User: The target is 8-oxo-dGTP diphosphatase from Actinomycetes: MSHDLDTCVVAAAIVDDFQRPRRLLAARRTHPAELSGWWELPGGKVDGAESPVDALHRELKEELGIGAELGAEISGPADGLWPLRPGLVMRVWWAMIIEGSPEPLQDHDRICWLGPSEWLNVPWLPSDTAVIAHIIDARRSGSVDHTPDST

The starting design is a 65-residue minibinder: QDDDDEDDAMEFIEMMLEQMYYAFEAILEKIRSTKDDESRRLLMRVMRQQFKRFFEKILKKLRKQ

This is the structural model for those sequences.
């Protein structure tokens, strides 16, 4: 039995470039009322028998009206996964838009391109904050193996 | 009436605590593995901001009661 099919949320870190990402797309939630106004990486739950990658493509089309190229998966601390609560995990991919222009069509009321020093400038959901914290260090040097900038 | 508001607030607090637990665990792991002092300070600021947001949401929920 595959644990990545229990209950899995997929999300995209949508950027302008896979090698040196400078801009990141954030989306503001409208549901449920308790989470309205918090920001997240766009995505959603995997439905039925679809693969996580297929689910992510579907969610990006539904929520933002875009087609995307997926880059590498951004591995979380729990065997590559990002735990959200017992029985619920998230998987995250780098992505770039290859078709369309993003609009908040569903589940979001606002989107924002965050610039090079702004990736933490919205009130991210706690789980998404962990993802951003993980990737912001790698972004500074252009690779996960690179030492971040000295000040 | 007060009971209904308190039950909703407790549900929200529990949901946020679960998400905060996993998020902070991941951020703390990153802090432990980060060599750069500037990156470590940034991650600590991230944690402080999330605590502030979390407690402000909790306080707002409880004040409605």
């Amino acid at each position: 039995m595959s644990h990545d099919l229990d209950t899995c949320v997929v999300a995209a870190a949508i950027v302008d470039d896979f090698q040196r990402p400078r801009r990141l797309l954030a989306a503001r939630r409208t549901h449920p009322a308790e989470l309205s106004g918090w920001w997240e990486l766009p995505g959603g739950k995997v439905d039925g028998a679809e693969s996580p990658v297929d689910a992510l493509h579907r969610e990006l089309k539904e929520e933002l009206g875009i087609g995307a190229e997926l880059g590498a998966e951004i591995s979380g601390p729990a065997d590559g996964l990002w735990p959200l609560r017992p029985g619920l995990v998230m998987r995250v991919w780098w992505a770039m838009i290859i078709e369309g222009s993003p609009e908040p069509l569903q589940d979001h009321d606002r989107i924002c391109w965050l610039g090079p020093s702004e990736w933490l400038n919205v009130p991210w959901l706690p789980s998404d904050t962990a993802v951003i914290a993980h990737i912001i260090d790698a972004r500074r040097s252009g690779s996960v193996d690179h030492t971040p900038d000295s000040t | 009436q007060d009971d209904d508001d308190e039950d909703d607030a407790m549900e929200f607090i529990e949901m946020m605590l679960e998400q905060m637990y996993y998020a902070f665990e991941a951020i703390l792991e990153k802090i432990r593995s980060t060599k750069d002092d500037e990156s470590r300070r940034l991650l600590m600021r991230v944690m402080r901001q999330q605590f502030k947001r979390f407690f402000e949401k909790i306080l707002k929920k409880l004040r409605k009661q």

Where does it sit on the target?

Expert: Its two helices lie across a site that includes target E34, L35 and W38, the stretch from P83 to R85, and the region from L120 to R140. The surface mixes nonpolar patches with charged side chains. Every structure and binding outcome here comes from prediction rather than experiment.

User: The first round changes the binder by Q19E. What happens?

Expert: Q19, in the first helix, rests against target P126. The change is predicted to improve binding greatly, and this design becomes the current lead. E19 forms a salt bridge with target R85. Glutamate is about the size of glutamine, so the benefit probably comes from placing a negative charge beside the arginine.

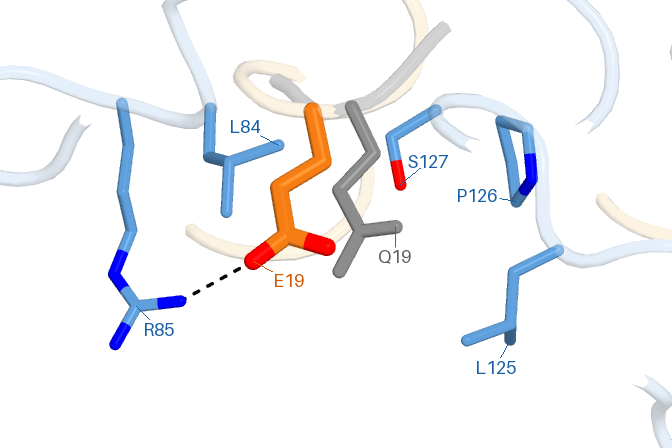
Q19E, with the old side chain gray, the new one orange, and target residues including R85, P126 and S127 blue. Each close-up shows one of several predicted models, with close polar atoms joined by dashes; the discussion ignores those that don't recur across predictions.

User: What about F12N+Y22M+F54I?

Expert: F12 touches target E34, Y22 lies along target P83, L84 and R85, and F54, in the second helix, meets target W38 and P126. The combination is predicted to impair binding and is dropped. N12 has no stable contact, M22 loses P83, and I54 loses P126. Removing the aromatic rings probably leaves these surfaces less well covered, though no single change can be blamed.

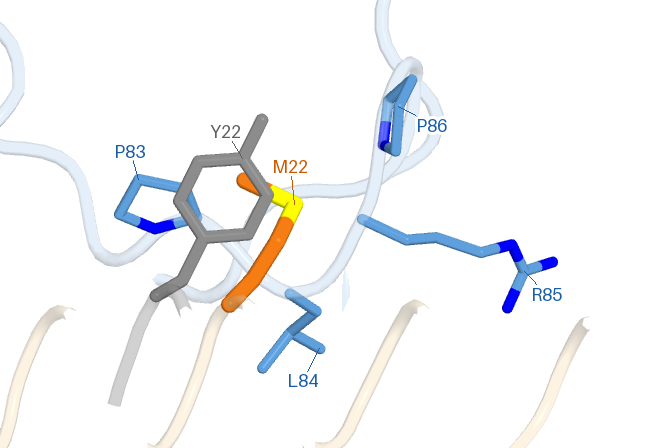
Y22M beside target P83, L84, R85 and P86.

User: How does E19Y fare?

Expert: E19 holds the salt bridge to target R85. Tyrosine is predicted to impair binding sharply, so glutamate stays. Y19 touches target L84 and R85, but its neutral ring apparently cannot make up for the lost charge pairing.

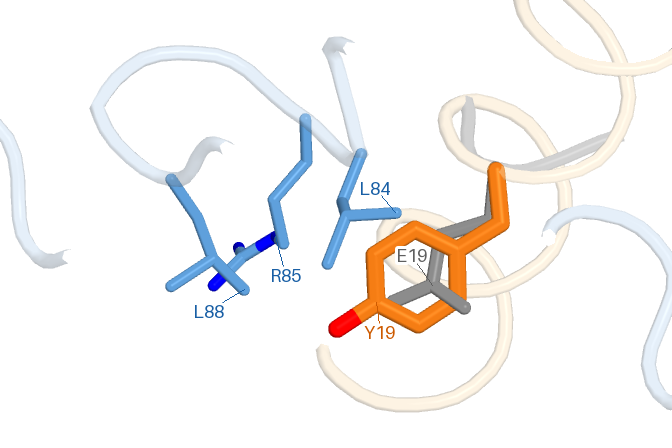
E19Y with target L84, R85 and L88.

User: And E19F+A26Q+L43R?

Expert: E19 pairs with target R85, A26 only grazes target P77, W82 and A130, and L43, in the second helix, sits against target A133. Together the changes are predicted to impair binding severely. No reliable bound arrangement emerges, so new contacts cannot be read. Losing the salt bridge and putting a charge against a nonpolar spot are both plausible causes.

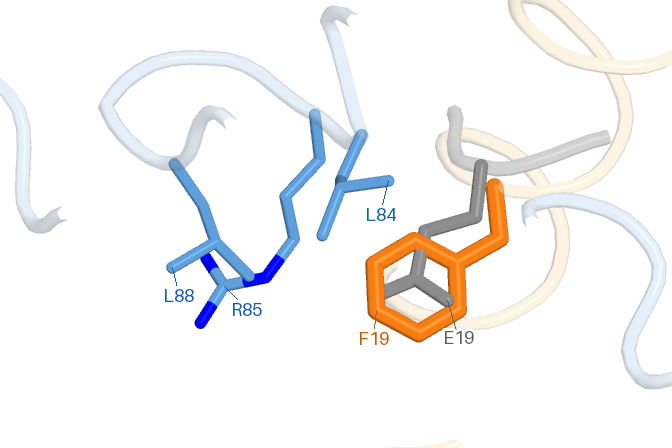
E19F near target L84, R85 and L88.

User: What does E19K+K35R+F54Y do?

Expert: Besides E19, the partner of target R85, this alters binder K35, a loop residue without a lasting target contact, and F54, which covers target W38 and P126. It is predicted to impair binding greatly, and the binder's placement becomes uncertain. K19 may repel R85, although the other changes could contribute.

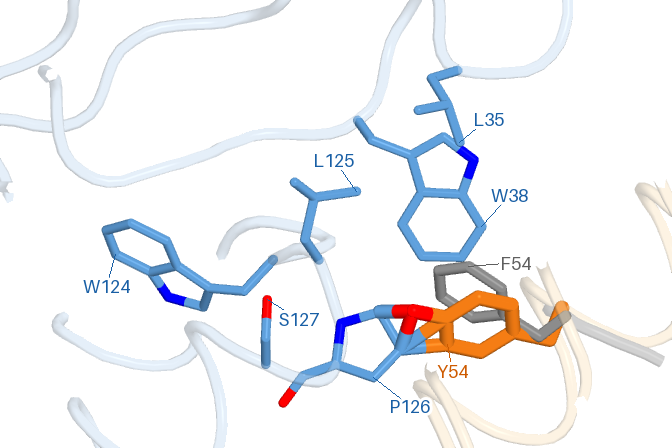
F54Y among target L35, W38, W124 and P126.

User: What comes of Y22W+F54M?

Expert: Y22 lines target P83 through R85, while F54 leans on target W38 and P126. This pair is predicted to impair binding heavily, leaving no dependable model of the complex. Tryptophan may be too bulky for its site, or methionine may be a poor substitute for a flat ring.

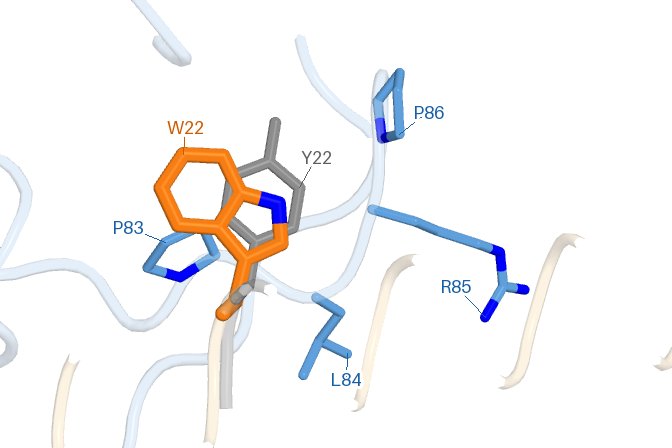
Y22W alongside target P83 through P86.

User: How about E19A+L43K?

Expert: E19 bridges to target R85, and L43 contacts target A133. The round is predicted to impair binding greatly, so the current lead still carries only Q19E. The binder cannot be placed with confidence. Alanine cannot form the salt bridge, and lysine may suit A133 poorly, but their effects are not separated.

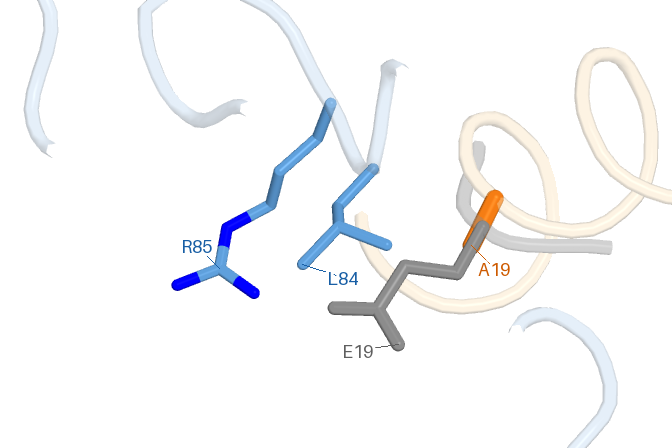
E19A, with the variant laid onto the earlier design's pose, near target L84 and R85.

User: What happens with E18I?

Expert: E18, in the first helix, just brushes target L84, R85 and P86. Isoleucine is predicted to leave binding about the same and is not carried forward. I18 settles against R85, but that contact seems to add little. The charge at binder position 18 appears less important than its neighbor's.

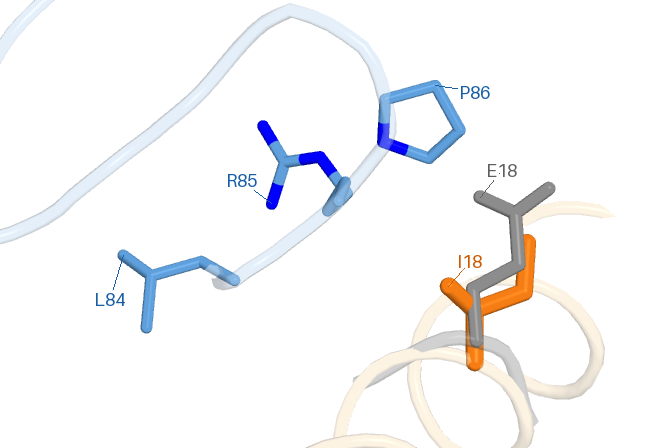
E18I next to target L84, R85 and P86.

User: And M15W+L42Y+L43Y?

Expert: In the current lead, M15 touches target R85, while L42 and L43 meet target L120 and A133, respectively. These changes are predicted to impair binding severely and are discarded. There is no trustworthy complex to inspect, but the larger aromatic side chains may crowd the interface.

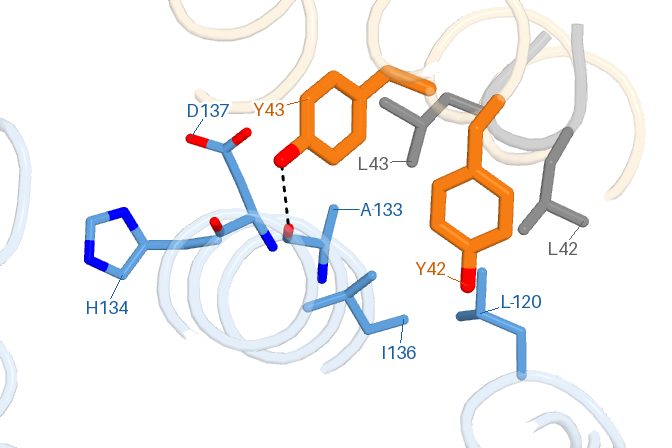
L42Y+L43Y with target L120, A133, I136 and D137.

User: What does I27Y do?

Expert: I27, in the first helix, nestles against target T129 and A130. Tyrosine is predicted to impair binding greatly, so isoleucine stays. No convincing placement is found. A long ring with a polar tip may not fit where the binder and target helices approach each other.

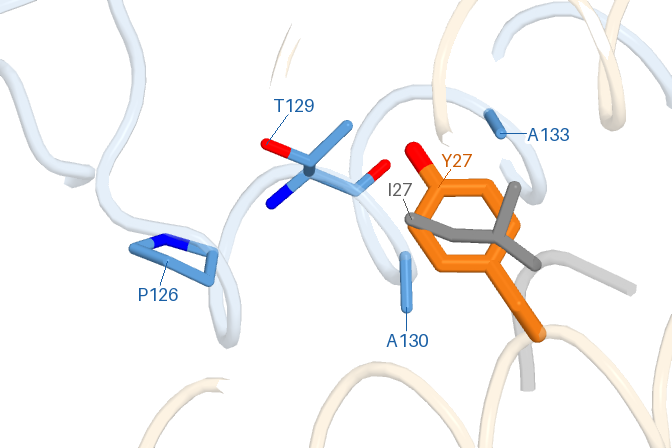
I27Y facing target P126, T129, A130 and A133.

User: How does V46I turn out?

Expert: V46, in the second helix, touches target L120. The change is predicted to improve binding and joins Q19E in the current lead. I46 keeps L120 and also reaches target A133, suggesting that its extra carbon fills a small nonpolar gap. Nearby, binder S39 gains a hydrogen bond to target D137, while binder Q50 loses one to the backbone of target W124.

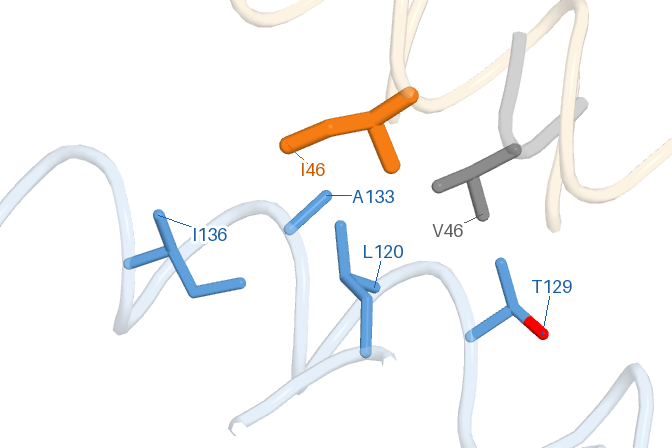
V46I amid target L120, T129, A133 and I136.

User: What about E6I+F12Y?

Expert: E6, early in the first helix, has no consistent target contact, and F12 now lies against target E34 and L35. The pair is predicted to improve binding, and both changes are kept. Y12 extends to target P32 while retaining the earlier contacts, and binder K57 picks up target P123. I6 still has no steady partner, which makes tyrosine's reach the more visible explanation, though neither change is tested alone.

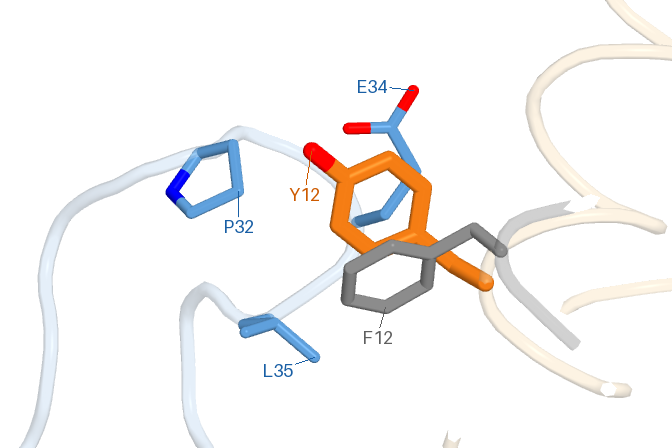
F12Y beside target P32, E34 and L35.

User: What is the outcome of E18H?

Expert: E18 now rests on target R85 and P86. Histidine is predicted to impair binding sharply and is not adopted. H18 touches the same residues, but binder E19 loses its close packing against R85. Since isoleucine was tolerated in an earlier lead, disturbance of this neighbor seems a likelier cause than charge loss alone.

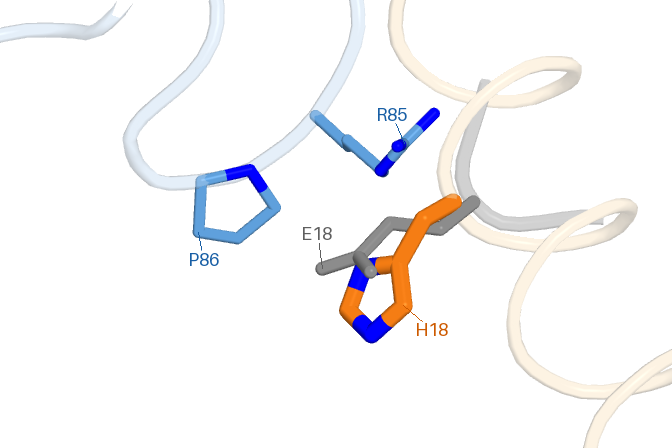
E18H with target R85 and P86.

User: And D8R+A26I+K61L?

Expert: D8 sits near the like charge of target E34, and A26 scarcely reaches target P77, W82 and A130. K61 touches E34 and hydrogen-bonds to the backbone of target A33. This round is predicted to improve binding, and all three changes enter the current lead. R8 forms a salt bridge with E34, I26 fits against target P77, W82, P83 and A130, and L61 keeps the E34 contact without the hydrogen bond. Turning repulsion into attraction and filling a nonpolar hollow may both help, but their shares are unknown.

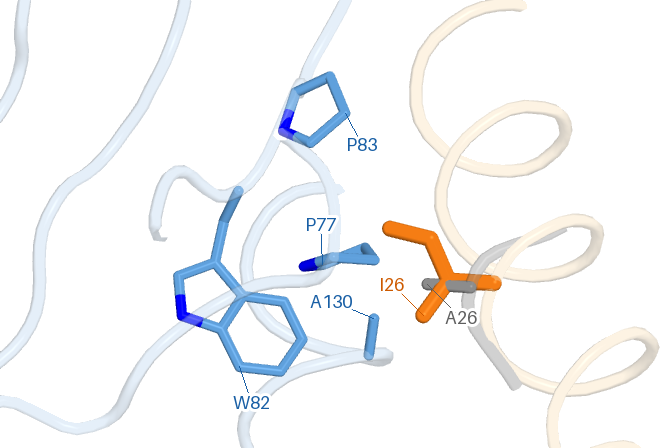
A26I among target P77, W82, P83 and A130.

User: How does S39T+Q50N+K57L fare?

Expert: All lie in the second helix. S39 hydrogen-bonds to target D137 and R140, Q50 touches target T129, and K57 lies along target W38 and P123. The set is predicted to impair binding greatly and is dropped. T39 keeps only the bond to R140, while N50 and L57 make just glancing contacts. Any of these losses could matter.

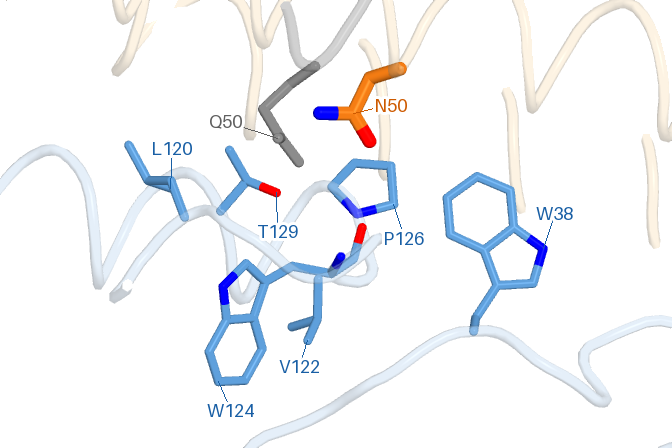
Q50N near target W38, W124, P126 and T129.

User: What about S39T alone?

Expert: S39 links its hydroxyl to target D137 and R140. By itself, threonine is predicted to impair binding greatly, so serine stays. T39 bonds to and leans on R140 but loses the bond to D137, perhaps because its methyl group turns the hydroxyl away. Farther off, binder Y12 loses target L35, and binder E19 loses target P126 and S127, suggesting that the whole binder shifts.

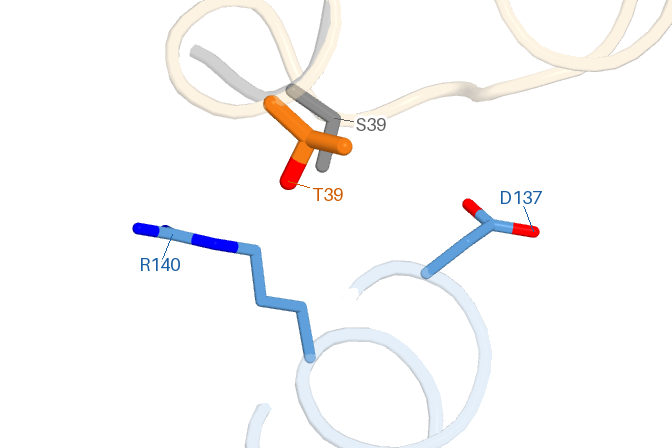
S39T, with the old binder laid onto the new pose, beside target D137 and R140.

User: And K57L alone?

Expert: K57 spans target W38 and P123. Leucine is predicted to impair binding severely and is not kept. L57 touches W38 but no longer P123, so lysine's reach, and possibly its charge near the tryptophan ring, seems to matter. Because S39T and K57L each bring a large predicted loss alone, the effect of Q50N remains unknown.

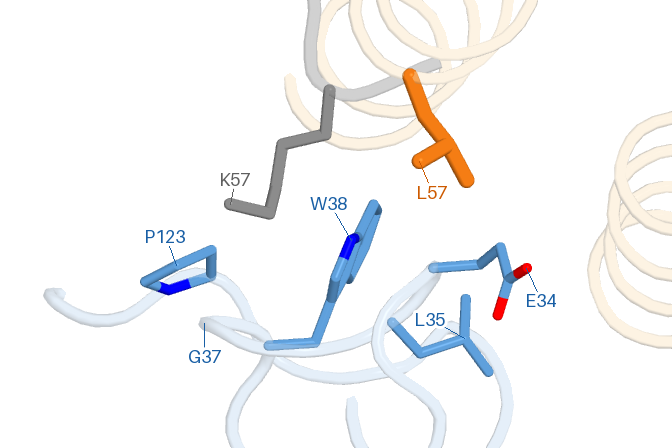
K57L with target E34, L35, W38 and P123.

User: Which design comes out best, and what does this target want from a binder?

Expert: The best carries E6I+D8R+F12Y+Q19E+A26I+V46I+K61L, a set predicted to improve binding greatly over the start. Its sequence is: QDDDDIDRAMEYIEMMLEEMYYAFEIILEKIRSTKDDESRRLLMRIMRQQFKRFFEKILKLLRKQ

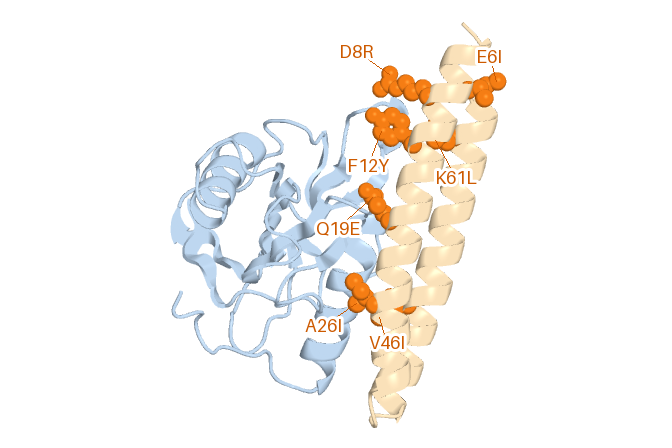
The whole final complex, with the target pale blue, the binder pale orange, and side chains that differ from the start as orange spheres.

The predictions favor glutamate at binder position 19, facing target R85, and isoleucine at 46, between target L120 and A133. Single changes also support keeping isoleucine at 27 against the target helix around A130, a small serine at 39 for target D137 and R140, and a long lysine at 57 across target W38 and P123.

With less certainty, because the changes come in groups, they favor arginine at binder position 8 opposite target E34, tyrosine at 12 near target P32, and isoleucine at 26 beside target W82. The same caution applies to keeping the binder's aromatic Y22 and F54 and its nonpolar L43.

They argue against removing the negative charge at binder position 19, and against histidine at 18, tyrosine at 27, threonine at 39 and leucine at 57. Charged or bulky residues at 43 are also suspect. Overall, the predictions favor matched charges and modest nonpolar growth where there is room, over large rings added where the surfaces already meet.